User: Which surface of the target does this antibody Fv cover? The target is a bacterial protein, possibly a single domain, annotated as "RNA signal recognition particle 4.5S RNA".

Target: MAYVDGFLLPVPTKNLAAYRKVSRQAGKIWMEYGALAYTECVADDLDDERRAMFARSVKLKPDETLVFSWILYKSRAERNRINKKVTADPRLKAPEAMPFDMKRMVWGGFKTLVQL

Starting Fv: VH: QVQLVQSGAEVKKPGASVKVSCKASGYTFTDYYYNWMRQAPGQGLEWMGWIRAYDGDTKYADKFQGRVTFTLDTSISTAYMELSRLRSDDTAVYYCARDDSGKLYFDYWGQGTLVTVSS VL: DVVMTQSPLSLPVTLGQPASISCRSSQSVPNFHGWTFLHWYLQKPGQSPQLLIYKVSNRFSGVPDRFSGSGSGTDFTLKISRVEAEDVGVYYCMQSSPLTPTFGQGTKLEIK

Here is the predicted structure of the unmutated complex.
Amino acid sequence: MAYVDGFLLPVPTKNLAAYRKVSRQAGKIWMEYGALAYTECVADDLDDERRAMFARSVKLKPDETLVFSWILYKSRAERNRINKKVTADPRLKAPEAMPFDMKRMVWGGFKTLVQL
Amino acid sequence: QVQLVQSGAEVKKPGASVKVSCKASGYTFTDYYYNWMRQAPGQGLEWMGWIRAYDGDTKYADKFQGRVTFTLDTSISTAYMELSRLRSDDTAVYYCARDDSGKLYFDYWGQGTLVTVSS
Amino acid sequence: DVVMTQSPLSLPVTLGQPASISCRSSQSVPNFHGWTFLHWYLQKPGQSPQLLIYKVSNRFSGVPDRFSGSGSGTDFTLKISRVEAEDVGVYYCMQSSPLTPTFGQGTKLEIK
């Protein structure tokens, strides 16, 4: 069964370009090791009420943009194998600090219920 | 020069409360989380929780929920930990440490505050 | 909570010889964009803990290059290539993801 790592991130709007650079570099390596998809999206069509629903989970600040992200894998076993390989890859050099508050990020692993 | 200076040692009786201070200098106080750990004699490190300096939000470890309170005084760059209803097994050295929200590790620690709880 | 298990708990080492400390987590330590939230601290006798290694393998400022870290998933290792007298103390691994950090029990390194 396909497997997903999902993320909600509170990225300062002024830092989106820096985050995009980090994400693009990391995403290329995940895809090279066999991830099926690596996608990061910025919030766009959210009214105040929907924004508040997401904002509570990450304590989103007015000067931040919500990022919704996922990595798709063939299986949980493949996700574990790929994460082990990526973690060991010397090309993956994250900056000393991420351009957002990682303590407010929410994330986890999900089994596919339906995939069309 | 990043520095965290904690208040001095305390001796308390069971049932009392203790309030430990952690004064920061050499950086912008409100950019950080302040984590509290303790270490009983001869034991390892135990995380107690954190306070986020820019809005005062907190998270307490389940073991301490209801007994510990974290507060701030941003005007003097100081974080506080108060532990109530003390018992003898609360005897420990208590540490504060800062955590940059983008790093998720404790780069600088206070010197520790010994709290002794005895009858 | 994620349980961190260190091995050995006591590590007597001859001066100048290598040392190796193992840290195992009860759950896979997550990786976010290459950031594995596993760190090492050293508590020298009579001192507060100090950051040694962050994100598995990165030496903190001022840490000698004889210290190195490695690992992924559930298994992590701290190595000292040649133990010096100043390396005596208790070594702790810590995971900081999710929001509840947990420490290993500590490994006491001493010169025999």
């Amino acid at each position: 069964m396909a497997y997903v790592d999902g993320f909600l991130l509170p990225v300062p709007t002024k830092n989106l370009a820096a985050y995009r650079k980090v994400s693009r570099q990391a995403g290329k390596i995940w895809m090279e090791y066999g991830a099926l998809a690596y996608t990061e999206c910025v919030a766009d069509d959210l009214d105040d009420e929907r924004r508040a629903m997401f904002a509570r989970s990450v304590k989103l600040k007015p000067d931040e943009t919500l990022v919704f992200s996922w990595i798709l894998y063939k299986s949980r076993a493949e996700r574990n194998r790929i994460n082990k390989k990526v973690t060991a890859d010397p090309r993956l050099k994250a900056p000393e600090a991420m351009p957002f508050d990682m303590k407010r990020m929410v994330w986890g692993g999900f089994k596919t219920l339906v995939q069309l | 020069q990043v520095q965290l200076v904690q208040s001095g040692a305390e001796v308390k009786k069971p049932g009392a409360s203790v309030k430990v201070s952690c004064k920061a200098s050499g950086y912008t106080f409100t950019d950080y989380y302040y984590n509290w750990m303790r270490q009983a004699p001869g034991q390892g490190l135990e995380w107690m929780g954190w306070i986020r300096a820019y809005d005062g939000d907190t998270k307490y470890a389940d073991k301490f929920q209801g007994r510990v309170t974290f507060t701030l005084d941003t005007s003097i760059s100081t974080a506080y930990m108060e532990l109530s209803r003390l018992r003898s097994d609360d005897t420990a050295v208590y540490y504060c440490a800062r955590d940059d929200s983008g790093k998720l590790y404790f780069d600088y620690w206070g010197q520790g505050t010994l709290v002794t709880v005895s009858s | 909570d994620v349980v961190m298990t260190q091995s050995p708990l006591s590590l007597p080492v001859t001066l100048g010889q290598p040392a190796s400390i193992s840290c195992r987590s009860s759950q896979s330590v997550p990786n976010f964009h290459g950031w594995t939230f596993l760190h090492w601290y050293l508590q020298k006798p009579g001192q507060s803990p100090q950051l040694l290694i962050y994100k598995v393998s990165n030496r903190f400022s001022g840490v000698p290059d004889r210290f190195s870290g490695s690992g992924s998933g559930t298994d992590f290792t701290l190595k000292i290539s040649r133990v010096e007298a100043e390396d005596v103390g208790v070594y702790y691994c810590m995971q900081s993801s999710p929001l509840t950090p947990t420490f290993g029990q500590g490994t006491k390194l001493e010169i025999k």

Reply: It covers a long loop near the target's C-terminus, along with neighboring helices, strands and a second loop. Every structure and binding change here is a computed prediction rather than a measurement. H: and L: mark the antibody's heavy and light chains, target residues have no prefix, and each chain is numbered sequentially.

User: Consider L:Gly34→Tyr. Does it raise, lower, or preserve binding?

Reply: It preserves predicted binding, so the start remains the running best. In CDR-L1, the glycine only grazes Trp30 and Leu92, while tyrosine rests against Trp30. That contact, with a few shifts elsewhere, brings no net gain.

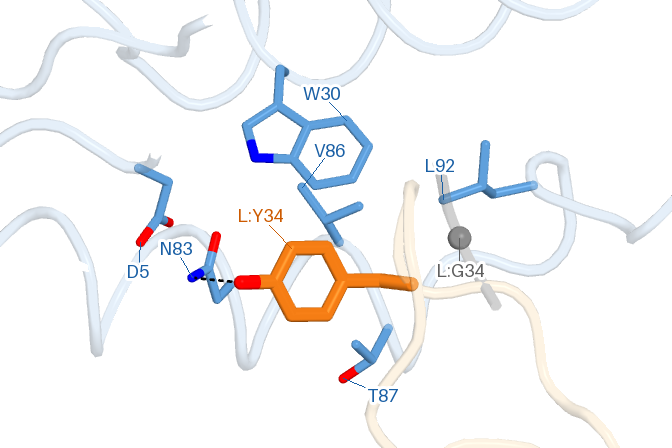
L:Gly34→Tyr near Trp30 and Leu92, with the old residue gray, the new one orange and target residues blue. Here and below, any dashes link polar atoms that lie close in one sampled model; the text goes by what most predictions agree on, which may be fewer bonds.

User: I'm tempted to drop L:His33→Asp from the panel. Would I miss a better binder?

Reply: No, drop it; predicted binding falls sharply. This CDR-L1 histidine hydrogen-bonds to Tyr19, Tyr38 and Glu40 and lies against Ala26. The mutant cannot be placed reliably, but a shorter, negative side chain probably breaks that network and repels Glu40.

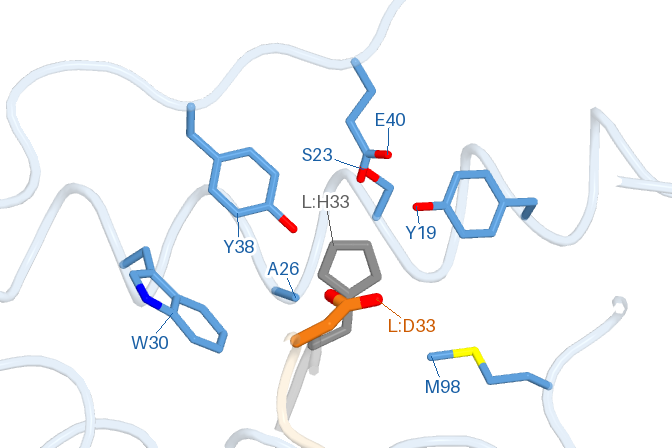
L:His33→Asp laid onto the earlier design's pose, with Tyr19, Tyr38 and Glu40.

User: Does H:Tyr33→Arg strengthen or weaken the complex?

Reply: It greatly weakens the modelled complex. The CDR-H1 tyrosine hydrogen-bonds to Asp101 and packs against both Asp101 and Lys103. No dependable pose emerges with arginine, whose charge may sit badly beside Lys103.

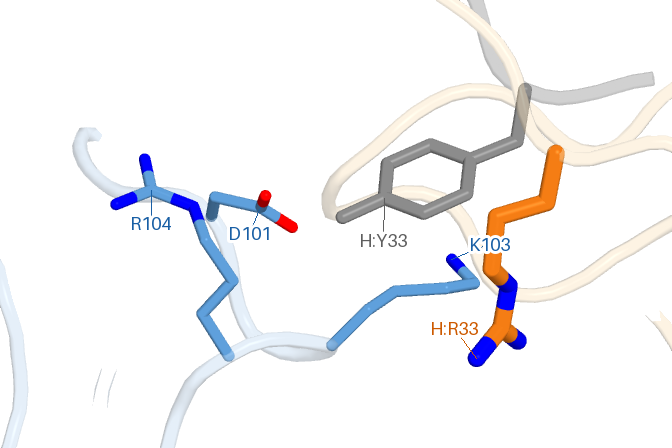
H:Tyr33→Arg with Asp101, Lys103 and Arg104.

User: Does H:Asp99→Ser raise, lower, or preserve binding?

Reply: It lowers predicted binding. The aspartate in CDR-H3 lies against Lys103 and forms a salt bridge with it. Serine offers only a hydrogen bond, apparently a poor substitute for an opposite charge.

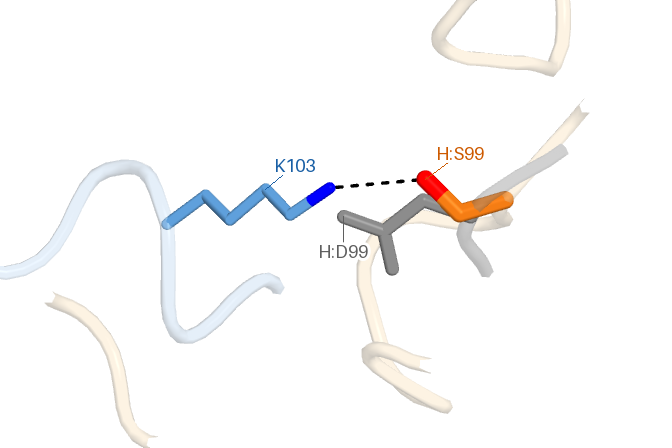
H:Asp99→Ser beside Lys103.

User: If I skip L:Trp35→Phe, do I lose a better binder?

Reply: Yes, keep it; it is predicted to bind better and becomes the running best. The CDR-L1 tryptophan touches Ala94, Pro95 and Met98. Phenylalanine keeps those and adds Val22, Leu92 and Lys93, although L:Phe32 loses contact with Tyr19. The smaller ring seems to settle more fully into this largely nonpolar patch.

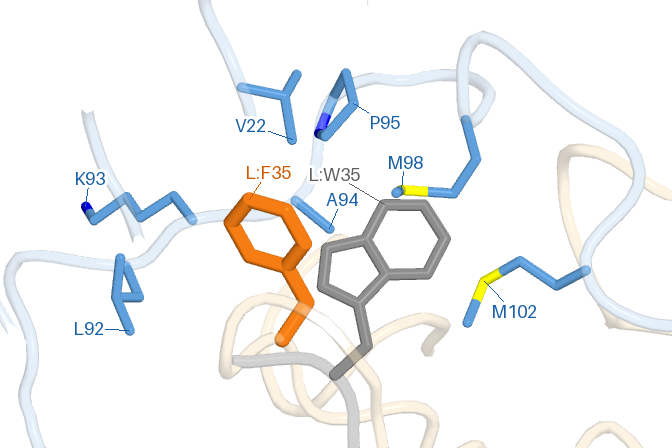
L:Trp35→Phe among Val22, Leu92, Pro95 and Met98.

User: On that background, does H:Gly102→Thr + L:Phe37→Tyr strengthen or weaken the complex?

Reply: The pair strengthens it in the prediction, and both mutations join the running best. H:Thr102 in CDR-H3 retains glycine's backbone hydrogen bond to Met98, and L:Tyr37 in CDR-L1 meets Met102 as phenylalanine does. Nearby, H:Ser101 gains a hydrogen bond to Asp101 and contact with Lys103. CDR-H3 may be better seated, but neither mutation can take the credit alone.

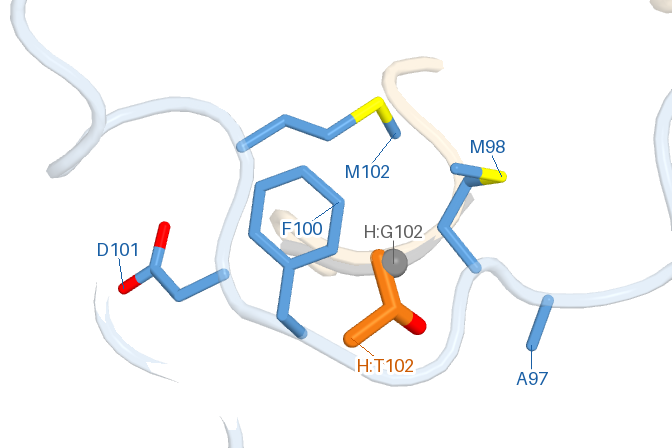
H:Gly102→Thr with Ala97, Met98 and Asp101.

User: Consider H:Arg52→Met. Does binding rise, fall, or hold?

Reply: It is predicted to fall. This CDR-H2 arginine packs against Arg104 despite the like charge of nearby Lys59. Methionine finds no lasting contact, and H:Tyr54 loses its hydrogen bond to Arg104. Those losses seem to outweigh any relief from repulsion.

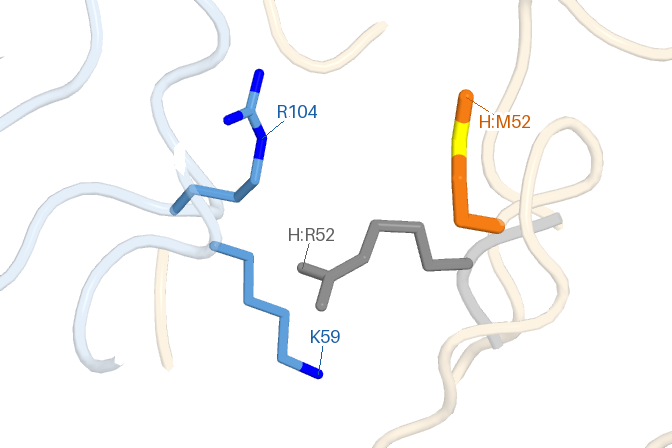
H:Arg52→Met with Lys59 and Arg104.

User: Would dropping H:Tyr33→Gln + L:Leu99→Gln mean missing a better binder?

Reply: No, drop it; computed binding declines. H:Gln33 still touches Lys103 but loses tyrosine's hydrogen bond and packing with Asp101. In CDR-L3, L:Gln99 gives up leucine's contact with Trp107 and only brushes Lys103 and Met105. Either loss could be responsible.

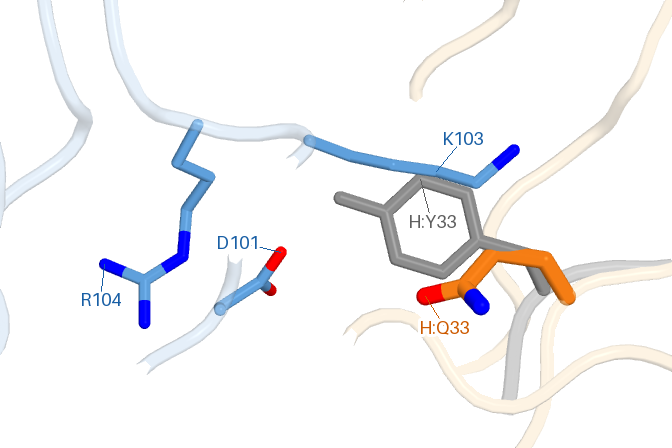
H:Tyr33→Gln with Asp101, Lys103 and Arg104.

User: Does H:Asp55→Leu make the complex stronger or weaker?

Reply: Weaker, by the prediction. The CDR-H2 aspartate hardly reaches Lys59, whereas leucine packs against it, so contacts alone don't explain the decline. Removing a negative charge near that lysine may be the cost.

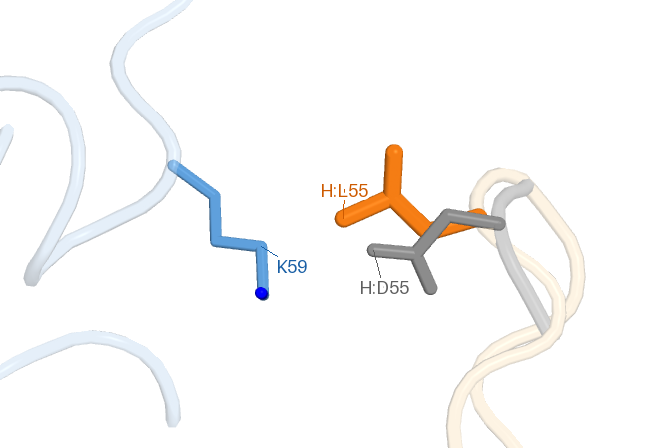
H:Asp55→Leu beside Lys59.

User: Take H:Ser101→Ala. Does it raise, lower, or preserve binding?

Reply: It preserves modelled binding, and the running best keeps serine. Alanine loses the hydrogen bond to Asp101 but retains the packing against Asp101 and Lys103 and the backbone hydrogen bond to Met102. The hydroxyl therefore looks dispensable.

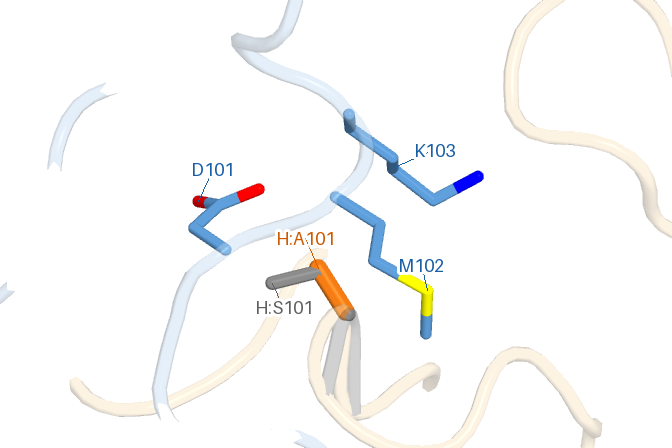
H:Ser101→Ala with Asp101, Met102 and Lys103.

User: I'm inclined to leave out H:Ser101→Asn + L:Leu99→Gly. Would I miss an improvement?

Reply: No, predicted binding drops steeply. Asparagine keeps the backbone bond to Met102 but loses serine's hydrogen bond to Asp101 and contact with Lys103. Glycine removes leucine's packing against Trp107. Since alanine is tolerated at H:101, lost packing is a likelier cause than the missing hydroxyl, though the two mutations' shares are unknown.

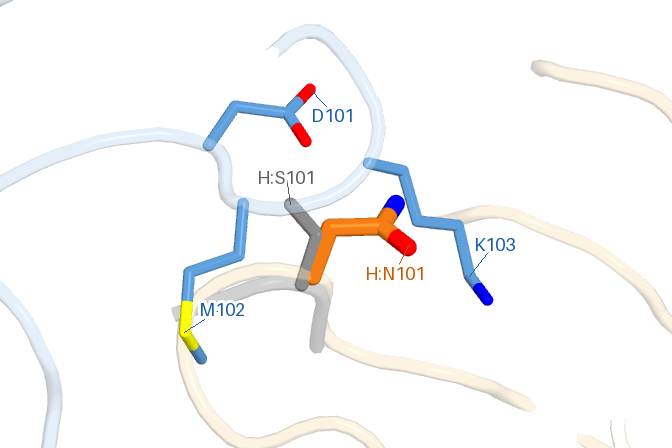
H:Ser101→Asn with Asp101, Met102 and Lys103.

User: Does H:Trp50→Asn strengthen or weaken the complex?

Reply: It weakens the predicted complex. Both residues at this CDR-H2 position only skim Lys103, but in the mutant L:Leu99 loses contact with Trp107, while H:Thr102 gains packing against Met98. The large ring may act indirectly, bracing the neighboring loops.

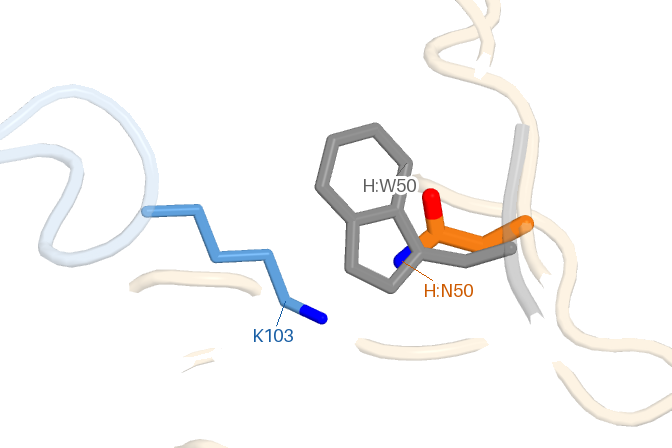
H:Trp50→Asn near Lys103.

User: Consider H:Asp57→Gln + H:Ser101→Ile. Does binding rise, fall, or hold?

Reply: It falls a long way in the prediction. At H:57 in CDR-H2, either residue makes only glancing contact with Lys59. Isoleucine still touches Asp101 but loses serine's hydrogen bond to it, the Lys103 contact and the backbone bond to Met102. A bulky, branched side chain may push the backbones apart, although the charge lost at H:57 could also matter.

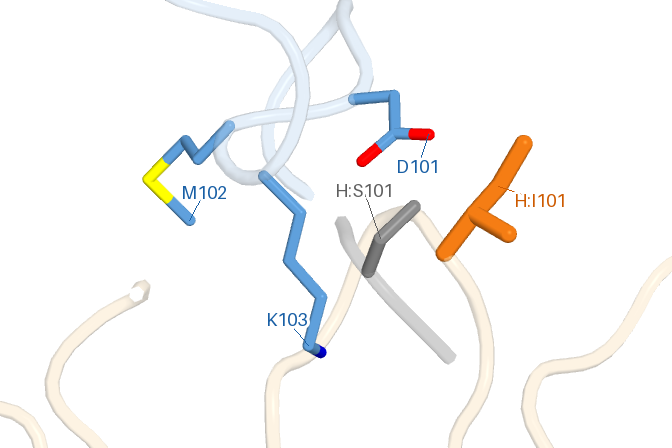
H:Ser101→Ile with Asp101, Met102 and Lys103.

User: I'm tempted to drop L:Pro30→Phe. Would that cost me a better binder?

Reply: Yes, keep it; predicted binding improves, making this mutant the running best. The CDR-L1 proline scarcely meets Asn83, whereas phenylalanine lies against Met105 and Trp107, nonpolar partners that plausibly suit its ring. Elsewhere, Glu96 gains a salt bridge with H:Lys103 and trades a hydrogen bond with L:Tyr54 for one with H:Tyr105, which may contribute.

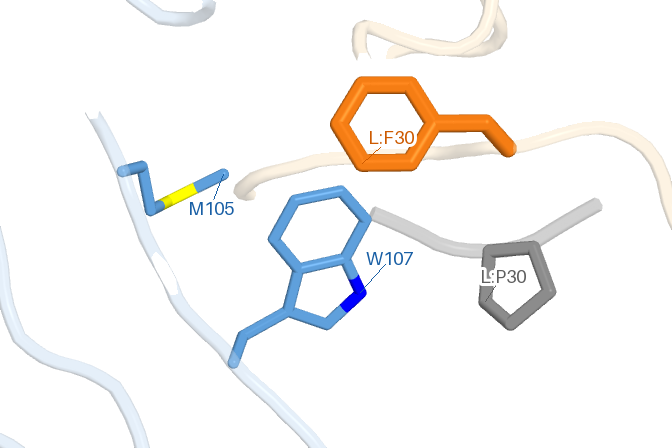
L:Pro30→Phe with Met105 and Trp107, the old binder laid onto the new pose.

User: Does H:Arg52→Phe strengthen or weaken that complex?

Reply: It is predicted to weaken it severely. Phenylalanine gives up arginine's packing against Arg104 and merely grazes Lys61 and Asp101. As with methionine, the hydrogen bond from H:Tyr54 to Arg104 disappears, suggesting that arginine organizes this corner in a way neither nonpolar replacement can.

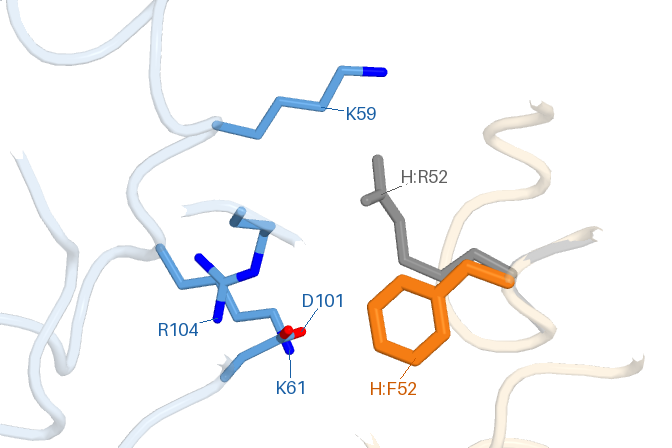
H:Arg52→Phe with Lys59, Lys61, Asp101 and Arg104.

User: Consider H:Tyr33→Arg on the present running best. Does it raise, lower, or preserve binding?

Reply: It again lowers predicted binding sharply. Tyrosine still engages Asp101 and Lys103 in the running best, and the mutant again has no trustworthy pose. Gains elsewhere apparently cannot compensate.

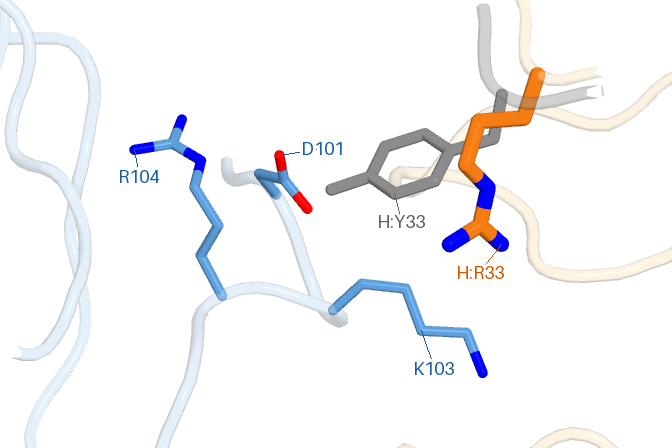
H:Tyr33→Arg beside Asp101, Lys103 and Arg104.

User: Which design ranks highest overall?

Reply: The one carrying H:Gly102→Thr + L:Pro30→Phe + L:Trp35→Phe + L:Phe37→Tyr. It is predicted to bind far better than the start, and its interface is modelled with confidence.

Its sequence: VH: QVQLVQSGAEVKKPGASVKVSCKASGYTFTDYYYNWMRQAPGQGLEWMGWIRAYDGDTKYADKFQGRVTFTLDTSISTAYMELSRLRSDDTAVYYCARDDSTKLYFDYWGQGTLVTVSS VL: DVVMTQSPLSLPVTLGQPASISCRSSQSVFNFHGFTYLHWYLQKPGQSPQLLIYKVSNRFSGVPDRFSGSGSGTDFTLKISRVEAEDVGVYYCMQSSPLTPTFGQGTKLEIK

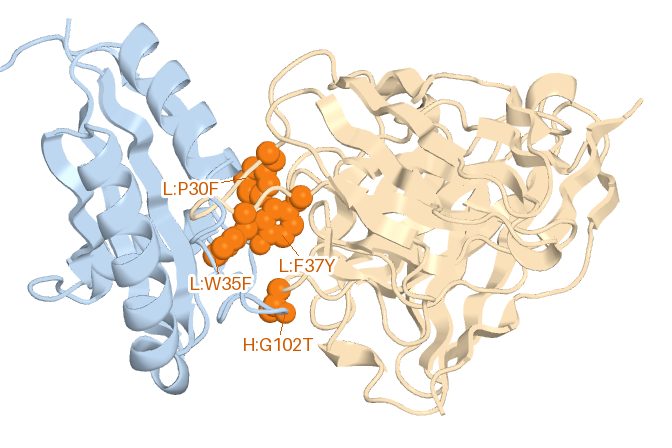
The whole final complex, with the target pale blue, the binder pale orange and side chains that differ from the start as orange spheres.

User: So what does this target want from a binder?

Reply: The predictions favor an aromatic CDR-L1, with phenylalanine at L:30 against Met105 and Trp107, and phenylalanine over tryptophan at L:35, between Val22 and the long loop. L:His33 supplies the hydrogen bonds to Tyr19, Tyr38 and Glu40. H:Thr102 and L:Tyr37 are supported only as a pair.

On the charged side, they favor H:Tyr33 against Asp101 and Lys103, an acidic H:Asp99 paired with Lys103, and H:Arg52 against Arg104 despite their like charges. A small serine or alanine suits H:101, where the backbone bonds to Met102. H:Trp50 and H:Asp55 are worth keeping even with little direct contact.

They disfavor aspartate at L:33, arginine at H:33, and methionine or phenylalanine at H:52. Larger side chains at H:101 and the loss of L:Leu99 also look risky, though that evidence comes only from double mutants.